# Antibody Fv design against a Streptosporangiales STAS domain-containing protein

Target, the STAS domain-containing protein: MYDRRPPRSRMTFETDDRARVTLVSHPFGLRITGEIDRGNRHLLAGALTWALLAGSHDIRLDLSGLTFIDVAGMRLIVTAAARLSSDREVILDPISPAVRRVLSLTGWDQAPGLRVCS

Starting Fv, with heavy (HC) and light (LC) chains each numbered sequentially: VH: EVQLLESGGDLIQPGGSLRLSCAASGVTLSDYFMSWVRQAPGKGLEWVSIILDADITRYADSVKGRFTISRDNSKNTLYLQMHSLRAEDTAVYYCARENKRSSMDVWGKGTTVTVSS VL: DIVMTQSPSFLSASVGDRVTITCRASQGIDNDLAWYQQKPGKAPKLLIQADGTLHSGVPSRFSGSGSGTEFTLTISSLQPEDFATYYCQQAYGQSTTFGQGTKVEIK

Folding the sequences together gives this model.
């Protein structure tokens, strides 16, 4: 579990050879780039868990550089949104074509606690 | 090398049933979105169905309720179960892998279904 | 369903010509459009990916452009192996749809 200190802008949180997760401030959230699949979904899960626990703000996800995500990866984001208190949201801003593809095919753009910005 | 091979196409009467298979090698099918796409003689391409990881499925309106896409991960094989076949279902049926850029980059050679009385 | 309409349906051209094929969507689809080439008796072959990039191994004379509702496939200098039928395909909606195809023939 990560330290609850205020995050510094652009700190890299989680990474492997195919994906990078960066902590972002102002607004609070994460930037996720690369590809998320069964081999590295645990990195996304860890980062989301940290973001859930790190504060009381909305969690904004910059997914513009996320070139691939599978349904199981998207489910991690949707589940994180559902676990937030009612005064918080997970905000997908912006999304990538890959994210749009999965949201369209699943219909999860309307999931509780989730807001999708194009 | 990724290869897809369809089988199970046949001549069948209207109202009949067939199951098409798509055997994959060089790739784990459960890692990718997989589609069936068909092409009637002399016509264009028509998407039929897609299966995602976690077995979420979508169908073209023209086949909804009659066709079922499925996957057997232990055999690395995609299926299309077809019921209540009609003359307009006559086509070459391709299976295709959707790559990580939402595009069908690997196609099988197709299997022919002819629905005729 | 998102209807994809290609123009022209047929195109007659000579080797060396610049060829342009247009695909129009019935609603906005951002950039989520792929292009395929198909030769008689063969499966389609991916040319331009739904993110607008050229697929691996496809010659650089092929390019895609456009956004929203209007998209163009361009072949900068037609080669003998480019005589084929070309399809656009949207990857935006819950259903996938193809254009009706454009056949490029020898003039």
């Amino acid at each position: 579990m990560y330290d609850r200190r205020p995050p510094r802008s652009r700190m890299t949180f989680e990474t492997d050879d195919r994906a990078r997760v960066t902590l972002v401030s102002h607004p609070f959230g994460l930037r996720i780039t690369g590809e998320i699949d069964r081999g590295n979904r645990h990195l996304l899960a860890g980062a989301l868990t940290w973001a859930l626990l790190a504060g009381s703000h909305d969690i904004r996800l910059d997914l513009s550089g996320l070139t691939f995500i599978d349904v199981a990866g998207m489910r991690l984001i949707v589940t994180a949104a559902a676990r937030l208190s009612s005064d918080r949201e997970v905000i997908l801003d912006p999304i990538s074509p890959a994210v749009r593809r999965v949201l369209s095919l699943t219909g999860w753009d309307q999931a509780p606690g989730l807001r999708v910005c194009s | 090398e990724v290869q897809l091979l369809e089988s199970g196409g046949d001549l069948i009467q209207p109202g009949g049933s067939l199951r098409l298979s798509c055997a994959a090698s060089g790739v784990t099918l459960s890692d990718y979105f997989m589609s069936w796409v068909r092409q009637a003689p002399g016509k264009g391409l028509e998407w039929v169905s897609i299966i995602l990881d976690a077995d979420i499925t979508r169908y073209a309106d023209s086949v909804k309720g009659r066709f079922t896409i499925s996957r057997d991960n232990s055999k690395n094989t995609l299926y299309l179960q077809m019921h209540s076949l009609r003359a307009e279902d006559t086509a070459v049926y391709y299976c295709a892998r959707e790559n990580k850029r939402s595009s069908m980059d690997v196609w099988g050679k197709g299997t022919t279904v002819t629905v005729s009385s | 369903d998102i209807v994809m309409t290609q123009s022209p349906s047929f195109l007659s051209a000579s080797v060396g010509d610049r060829v342009t094929i247009t695909c129009r969507a019935s609603q906005g689809i951002d950039n989520d459009l792929a292009w395929y080439q198909q030769k008689p008796g063969k499966a389609p072959k991916l040319l331009i990916q739904a993110d607008g990039t050229l697929h691996s191994g496809v010659p650089s004379r092929f390019s895609g452009s456009g956004s929203g509702t209007e998209f163009t496939l361009t072949i900068s200098s037609l080669q003998p192996e480019d005589f084929a039928t070309y399809y656009c395909q949207q990857a935006y909606g819950q259903s996938t749809t193809f254009g009706q195809g454009t056949k490029v023939e020898i003039k």

All structures and binding effects described here were computed, not measured.

Trial 1. HC Ile56 to Leu, in CDR-H2, was predicted to diminish binding. Leucine kept isoleucine's contact with target Trp108 and also reached Val71. Nearby, HC Asp53 and Asp55 formed salt bridges to target Arg75, but Asp53 lost its packing on Asp70 and its hydrogen bond to the Val71 backbone. The change in branching may have unsettled the loop.

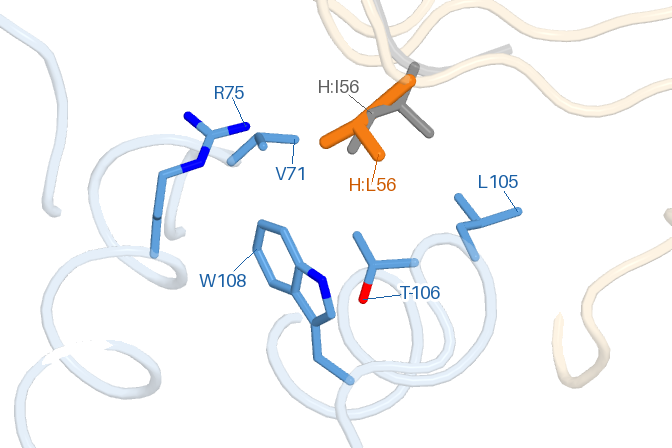
HC Ile56 to Leu near target Val71 and Trp108, with the old side chain gray, the new one orange and target residues blue. The close-ups each come from a single predicted structure, whose polar contacts are dashed; the text follows the consensus of the predictions, so the two can differ.

Trial 2. HC Asp53 to Glu, also in CDR-H2, left the ranking about level. Aspartate had packed against target Asp70 and Val71 and hydrogen-bonded to the backbone of Val71 and Ala72. Glutamate kept only the Val71 packing and the unfavorable closeness to Asp70, suggesting that those hydrogen bonds were dispensable when the side chain stayed acidic.

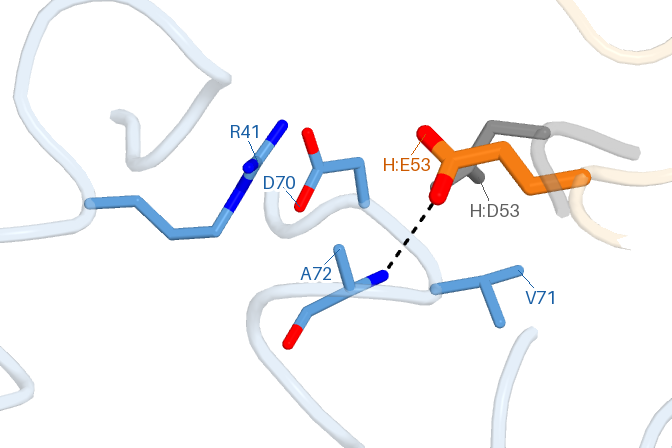
HC Asp53 to Glu beside target Asp70, Val71 and Ala72.

Trial 3. HC Leu52 to Trp with LC Asp30 to Glu ranked far worse. Leu52 had rested on target Val71 and Leu105, while Asp30 had formed a salt bridge with target Arg100. The variant could not be placed reliably on the target. Crowding by the large indole is plausible, but neither mutation was tested alone.

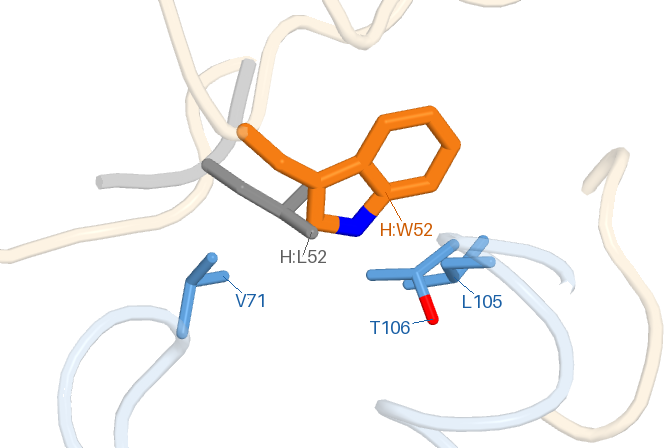
HC Leu52 to Trp near target Val71, Leu105 and Thr106.

Trial 4. LC Ala91 to Leu, in CDR-L3, made little difference to predicted binding. Leucine packed on target Arg101, as alanine had, and added a backbone hydrogen bond to it. Losses elsewhere may have offset this, including the hydrogen bond from LC Thr96 to Arg101 and the salt bridge from HC Lys100 to target Glu35.

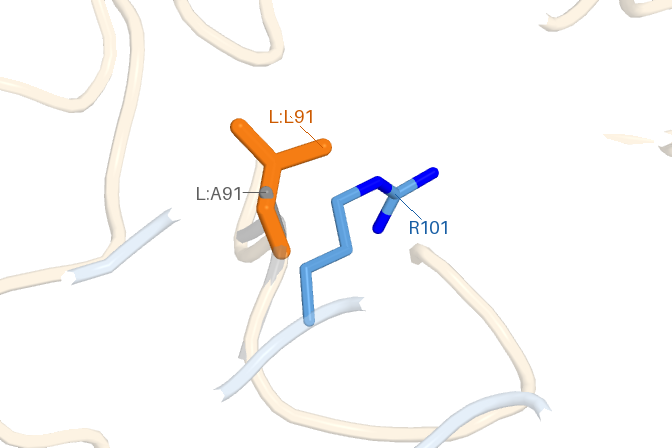
LC Ala91 to Leu against target Arg101.

Trial 5. With LC Asp30 to Asn and LC Tyr92 to Lys, the design ranked about the same. Asn30 still lay against target Arg100 but could not form a salt bridge. Lys92 gave up tyrosine's packing on that arginine and kept the backbone hydrogen bond to target Ser104. LC Asp32 still paired with Arg100, which may explain the tolerance.

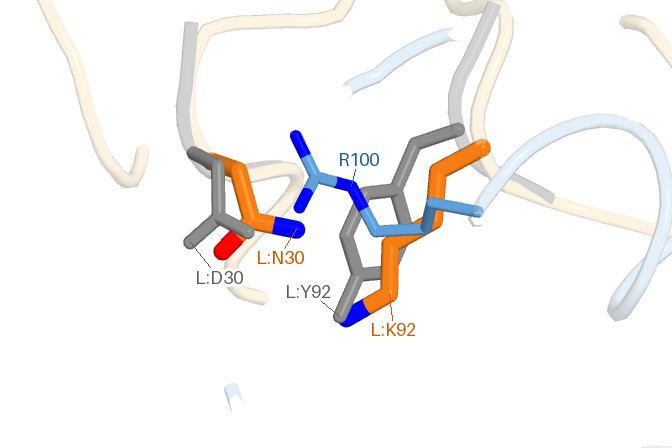
LC Tyr92 to Lys and LC Asp30 to Asn around target Arg100.

Trial 6. HC Arg58 to Glu, a charge reversal in CDR-H2, left predicted binding essentially unchanged. Glutamate lost arginine's hydrogen bond to the backbone of target Leu105 but still packed on that residue, and HC Ile56 now did too. Covering Leu105 seemed to matter more than the charge here.

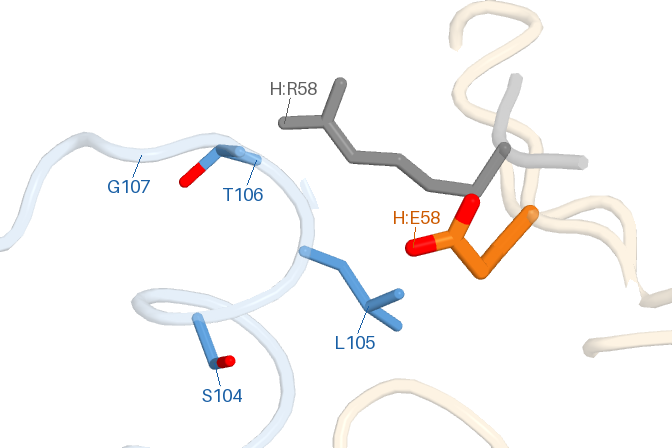
HC Arg58 to Glu beside target Ser104 through Gly107.

Trial 7. HC Asp53 to Asn ranked worse. Asparagine only grazed target Val71 and Arg75, losing aspartate's packing and backbone hydrogen bonds. Since glutamate had been tolerated without those bonds, negative charge looked useful here despite target Asp70, perhaps because Arg75 lay nearby.

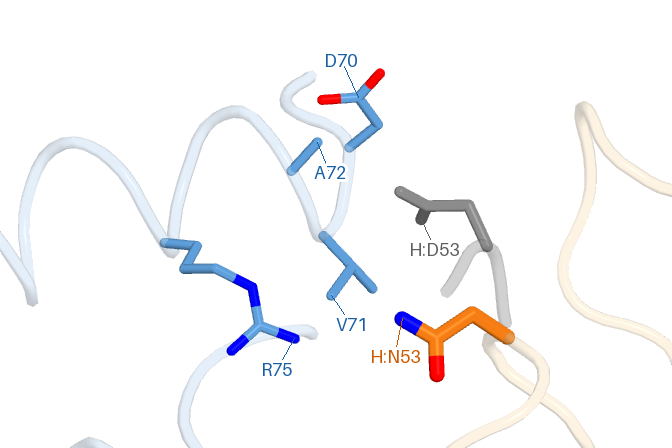
HC Asp53 to Asn among target Asp70, Val71, Ala72 and Arg75.

Trial 8. HC Phe33 to Leu with HC Ser102 to Lys had no appreciable effect on the ranking. In CDR-H1, phenylalanine had covered target Val71, Val102 and Leu105, whereas the smaller leucine only brushed Val71 and Leu105. In CDR-H3, lysine kept serine's contact with target Arg101 and reached Pro97, but brought its positive charge close to target Arg100. Gains and losses may have canceled.

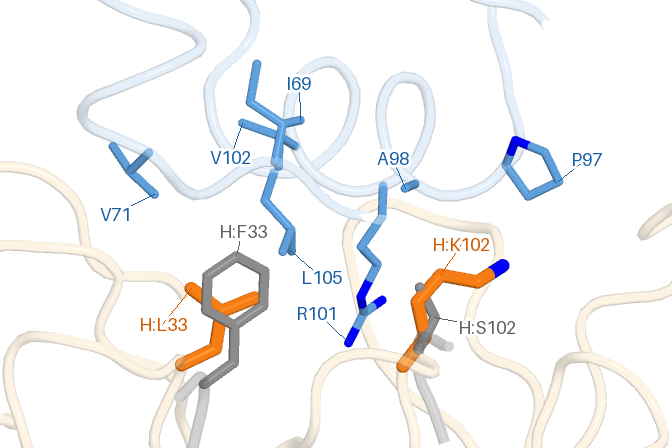
HC Phe33 to Leu and HC Ser102 to Lys, with target Val71, Pro97, Arg101, Val102 and Leu105.

Trial 9. HC Lys100 to Arg with LC Gly93 to Asn was predicted to boost binding, and both mutations were carried forward in the current lead. In CDR-H3, arginine retained lysine's salt bridges to target Glu35 and Asp37, its packing on Phe68 and its proximity to the like-charged Arg18. It also packed on Asp37, as might suit a broad, flat guanidinium group. Asn93, like glycine, made only glancing contact, although neighboring LC Gln94 gained packing on target Leu105 and LC Tyr92 lost its hydrogen bond to Ser104. The gain could not be assigned to either mutation alone.

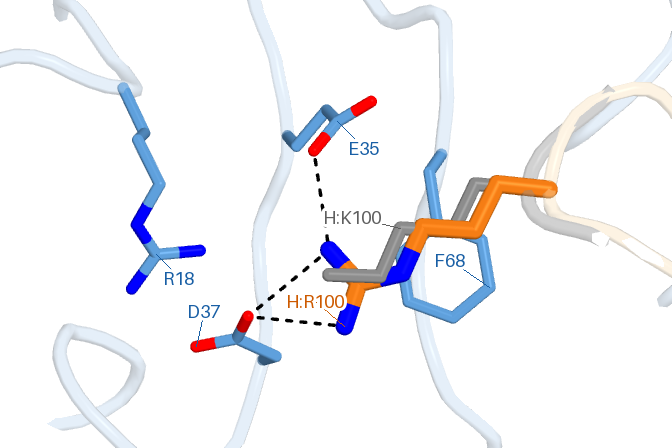
HC Lys100 to Arg among target Arg18, Glu35, Asp37 and Phe68.

Trial 10. HC Phe33 to Tyr ranked worse than the current lead. The ring still met target Val71 and Leu105 but no longer Val102, and LC Ala91 lost its packing on target Arg101. The leucine of trial 8 had also lost Val102 without a net penalty, so the likelier cost was placing a polar hydroxyl against a hydrophobic patch.

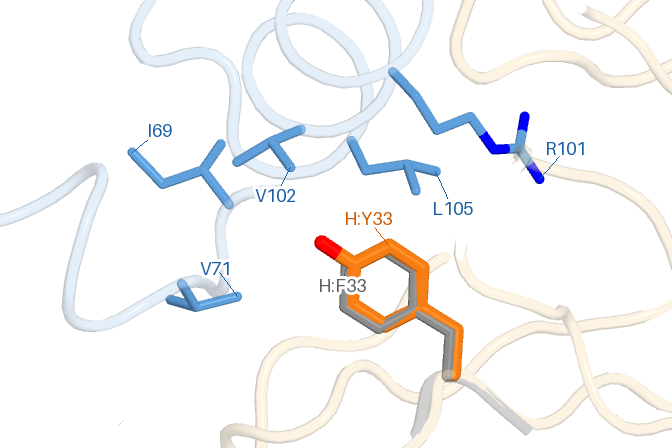
HC Phe33 to Tyr near target Val71, Arg101, Val102 and Leu105.

Trial 11. HC Arg100 to Pro with LC Tyr92 to Leu was predicted to diminish binding sharply. No dependable model of the complex emerged. Proline could not replace the salt bridges to target Glu35 and Asp37 and may have distorted CDR-H3. The tyrosine had packed on target Arg100, and leucine's share of the loss was unresolved.

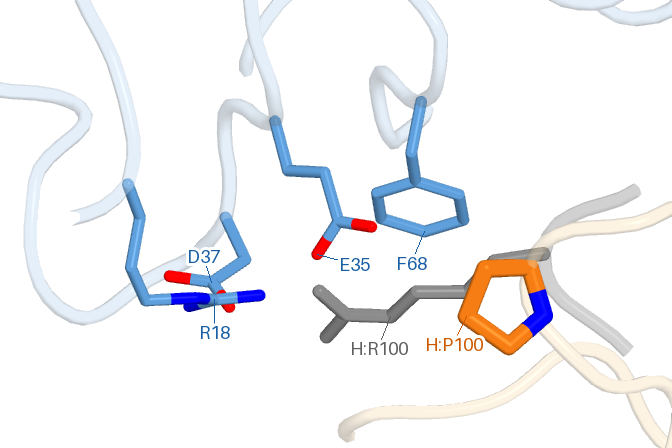
HC Arg100 to Pro near target Arg18, Glu35, Asp37 and Phe68.

Trial 12. For HC Ile56 to Thr, the prediction was diminished binding. Isoleucine had only skimmed target Val71, Leu105, Thr106 and Trp108 in the current lead, while threonine packed on Thr106. However, HC Phe33 lost its packing on target Val71 and Leu105, and HC Asp53 traded its Val71 hydrogen bond for a salt bridge to Arg75. Together with trial 1, this suggested that isoleucine helped position its neighbors.

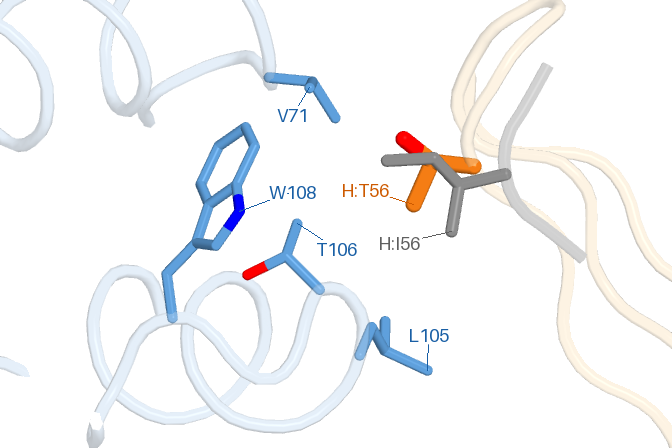
HC Ile56 to Thr near target Val71, Leu105, Thr106 and Trp108.

Trial 13. LC Ala91 to Ile ranked better and joined the current lead. Isoleucine packed on target Arg101, as alanine had. LC Gln94 regained a hydrogen bond to the backbone of target Ser104, while LC Asp32 lost contact with Pro97. The beta-branched side chain may have fitted the arginine's aliphatic stem without displacing its other partners. Leucine had brought no gain, though in an earlier background.

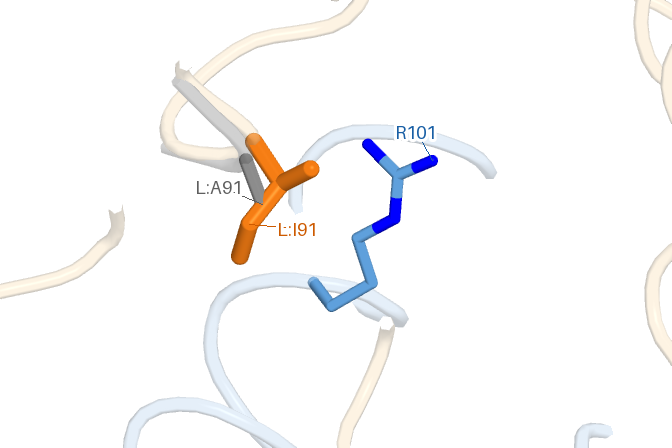
LC Ala91 to Ile against target Arg101.

Trial 14. HC Asp53 to Tyr with HC Ser102 to Thr ranked much worse, and the binding orientation became uncertain. Asp53 had contacted target Asp70 and Val71, and Ser102 had packed on Arg101. Replacing a small acid with a bulky neutral ring was a plausible cause, given trial 7, but the threonine could also have contributed.

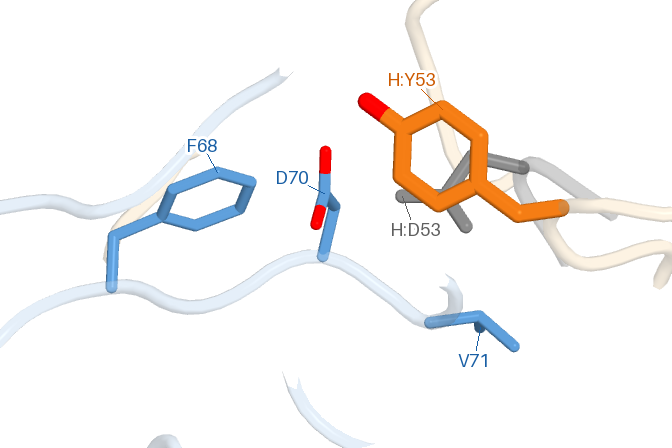
HC Asp53 to Tyr, overlaid on the earlier design's pose beside target Phe68, Asp70 and Val71.

Trial 15. LC Gln94 to Arg, in CDR-L3, neither raised nor lowered the ranking noticeably. Arginine preserved the hydrogen bond to the backbone of target Ser104 but lost glutamine's packing on it. A long hydrogen-bond donor appeared sufficient, and the current lead kept glutamine.

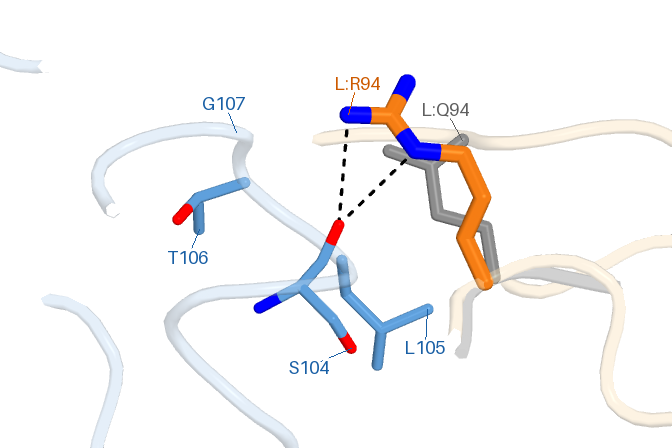
LC Gln94 to Arg beside target Ser104 through Gly107.

Trial 16. Combining HC Asp53 to Val with LC Thr96 to Glu was predicted to diminish binding greatly. Valine retained packing on target Val71 but lost the Asp70 contact and the backbone hydrogen bond, and HC Ala54, Ile56 and Arg58 also lost contacts. In CDR-L3, Glu96 replaced threonine's hydrogen bond to target Arg101 with a salt bridge. Removing the acid at HC 53 may have been costly, as might adding one near HC Glu98, which already paired with Arg101.

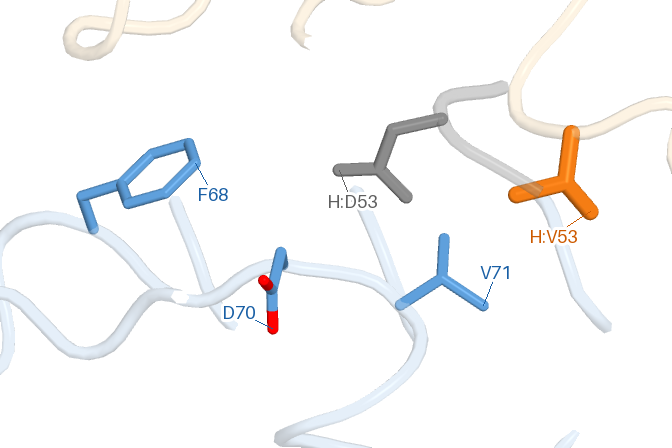
HC Asp53 to Val beside target Phe68, Asp70 and Val71.

Trial 17. HC Arg100 to Glu with LC Tyr92 to Leu ranked far worse. The complex could not be modeled with confidence. Glutamate would be expected to repel target Glu35 and Asp37, which arginine had bridged. Leucine again replaced the ring that lay on target Arg100, and because it was present in trial 11 too, neither loss could be attributed solely to HC 100.

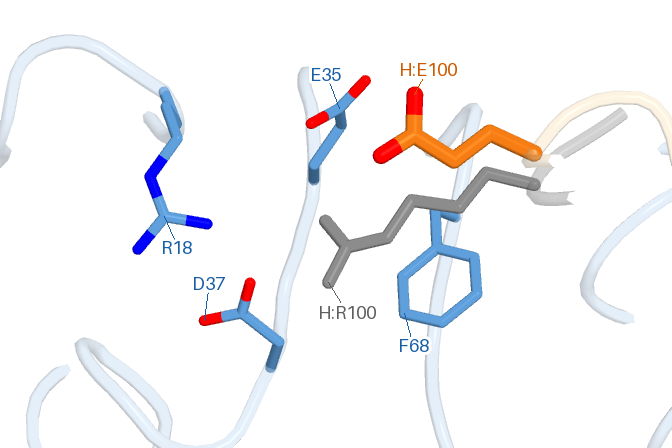
HC Arg100 to Glu near target Arg18, Glu35, Asp37 and Phe68.

The best design was that of trial 13, carrying HC Lys100 to Arg, LC Gly93 to Asn and LC Ala91 to Ile. It ranked far better than the starting Fv, and its interface was predicted with confidence.

Final Fv: VH: EVQLLESGGDLIQPGGSLRLSCAASGVTLSDYFMSWVRQAPGKGLEWVSIILDADITRYADSVKGRFTISRDNSKNTLYLQMHSLRAEDTAVYYCARENRRSSMDVWGKGTTVTVSS VL: DIVMTQSPSFLSASVGDRVTITCRASQGIDNDLAWYQQKPGKAPKLLIQADGTLHSGVPSRFSGSGSGTEFTLTISSLQPEDFATYYCQQIYNQSTTFGQGTKVEIK

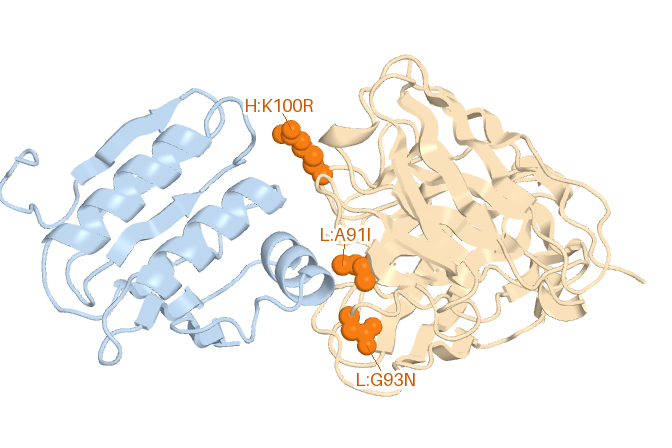
The final complex, with the target pale blue, the binder pale orange and side chains that differ from the start shown as orange spheres.

The predictions favored nonpolar cover for target Val71, Val102, Leu105 and Trp108, supplied by HC Phe33, Ile50, Leu52 and Ile56. Around that patch, they favored complementary charges: HC Arg100 against target Glu35 and Asp37, HC Asp31 against Arg38, LC Asp30 and Asp32 against target Arg100, and HC Glu98 against Arg101. Target Arg101 was also well served by packing from LC Ile91 and a hydrogen bond from LC Thr96. LC Asn93 belonged with these choices, although its own contribution was unknown. HC 53 preferred an acid, while HC 58 and LC 94 tolerated changes of charge.

The predictions argued against a neutral residue at HC 53, tyrosine at HC 33, and leucine or threonine at HC 56. Tryptophan at HC 52, proline or glutamate at HC 100, leucine at LC 92 and glutamate at LC 96 also warranted caution, though each was tested only in a pair. New salt bridges did not improve the ranking when they came with lost contacts around target Val71.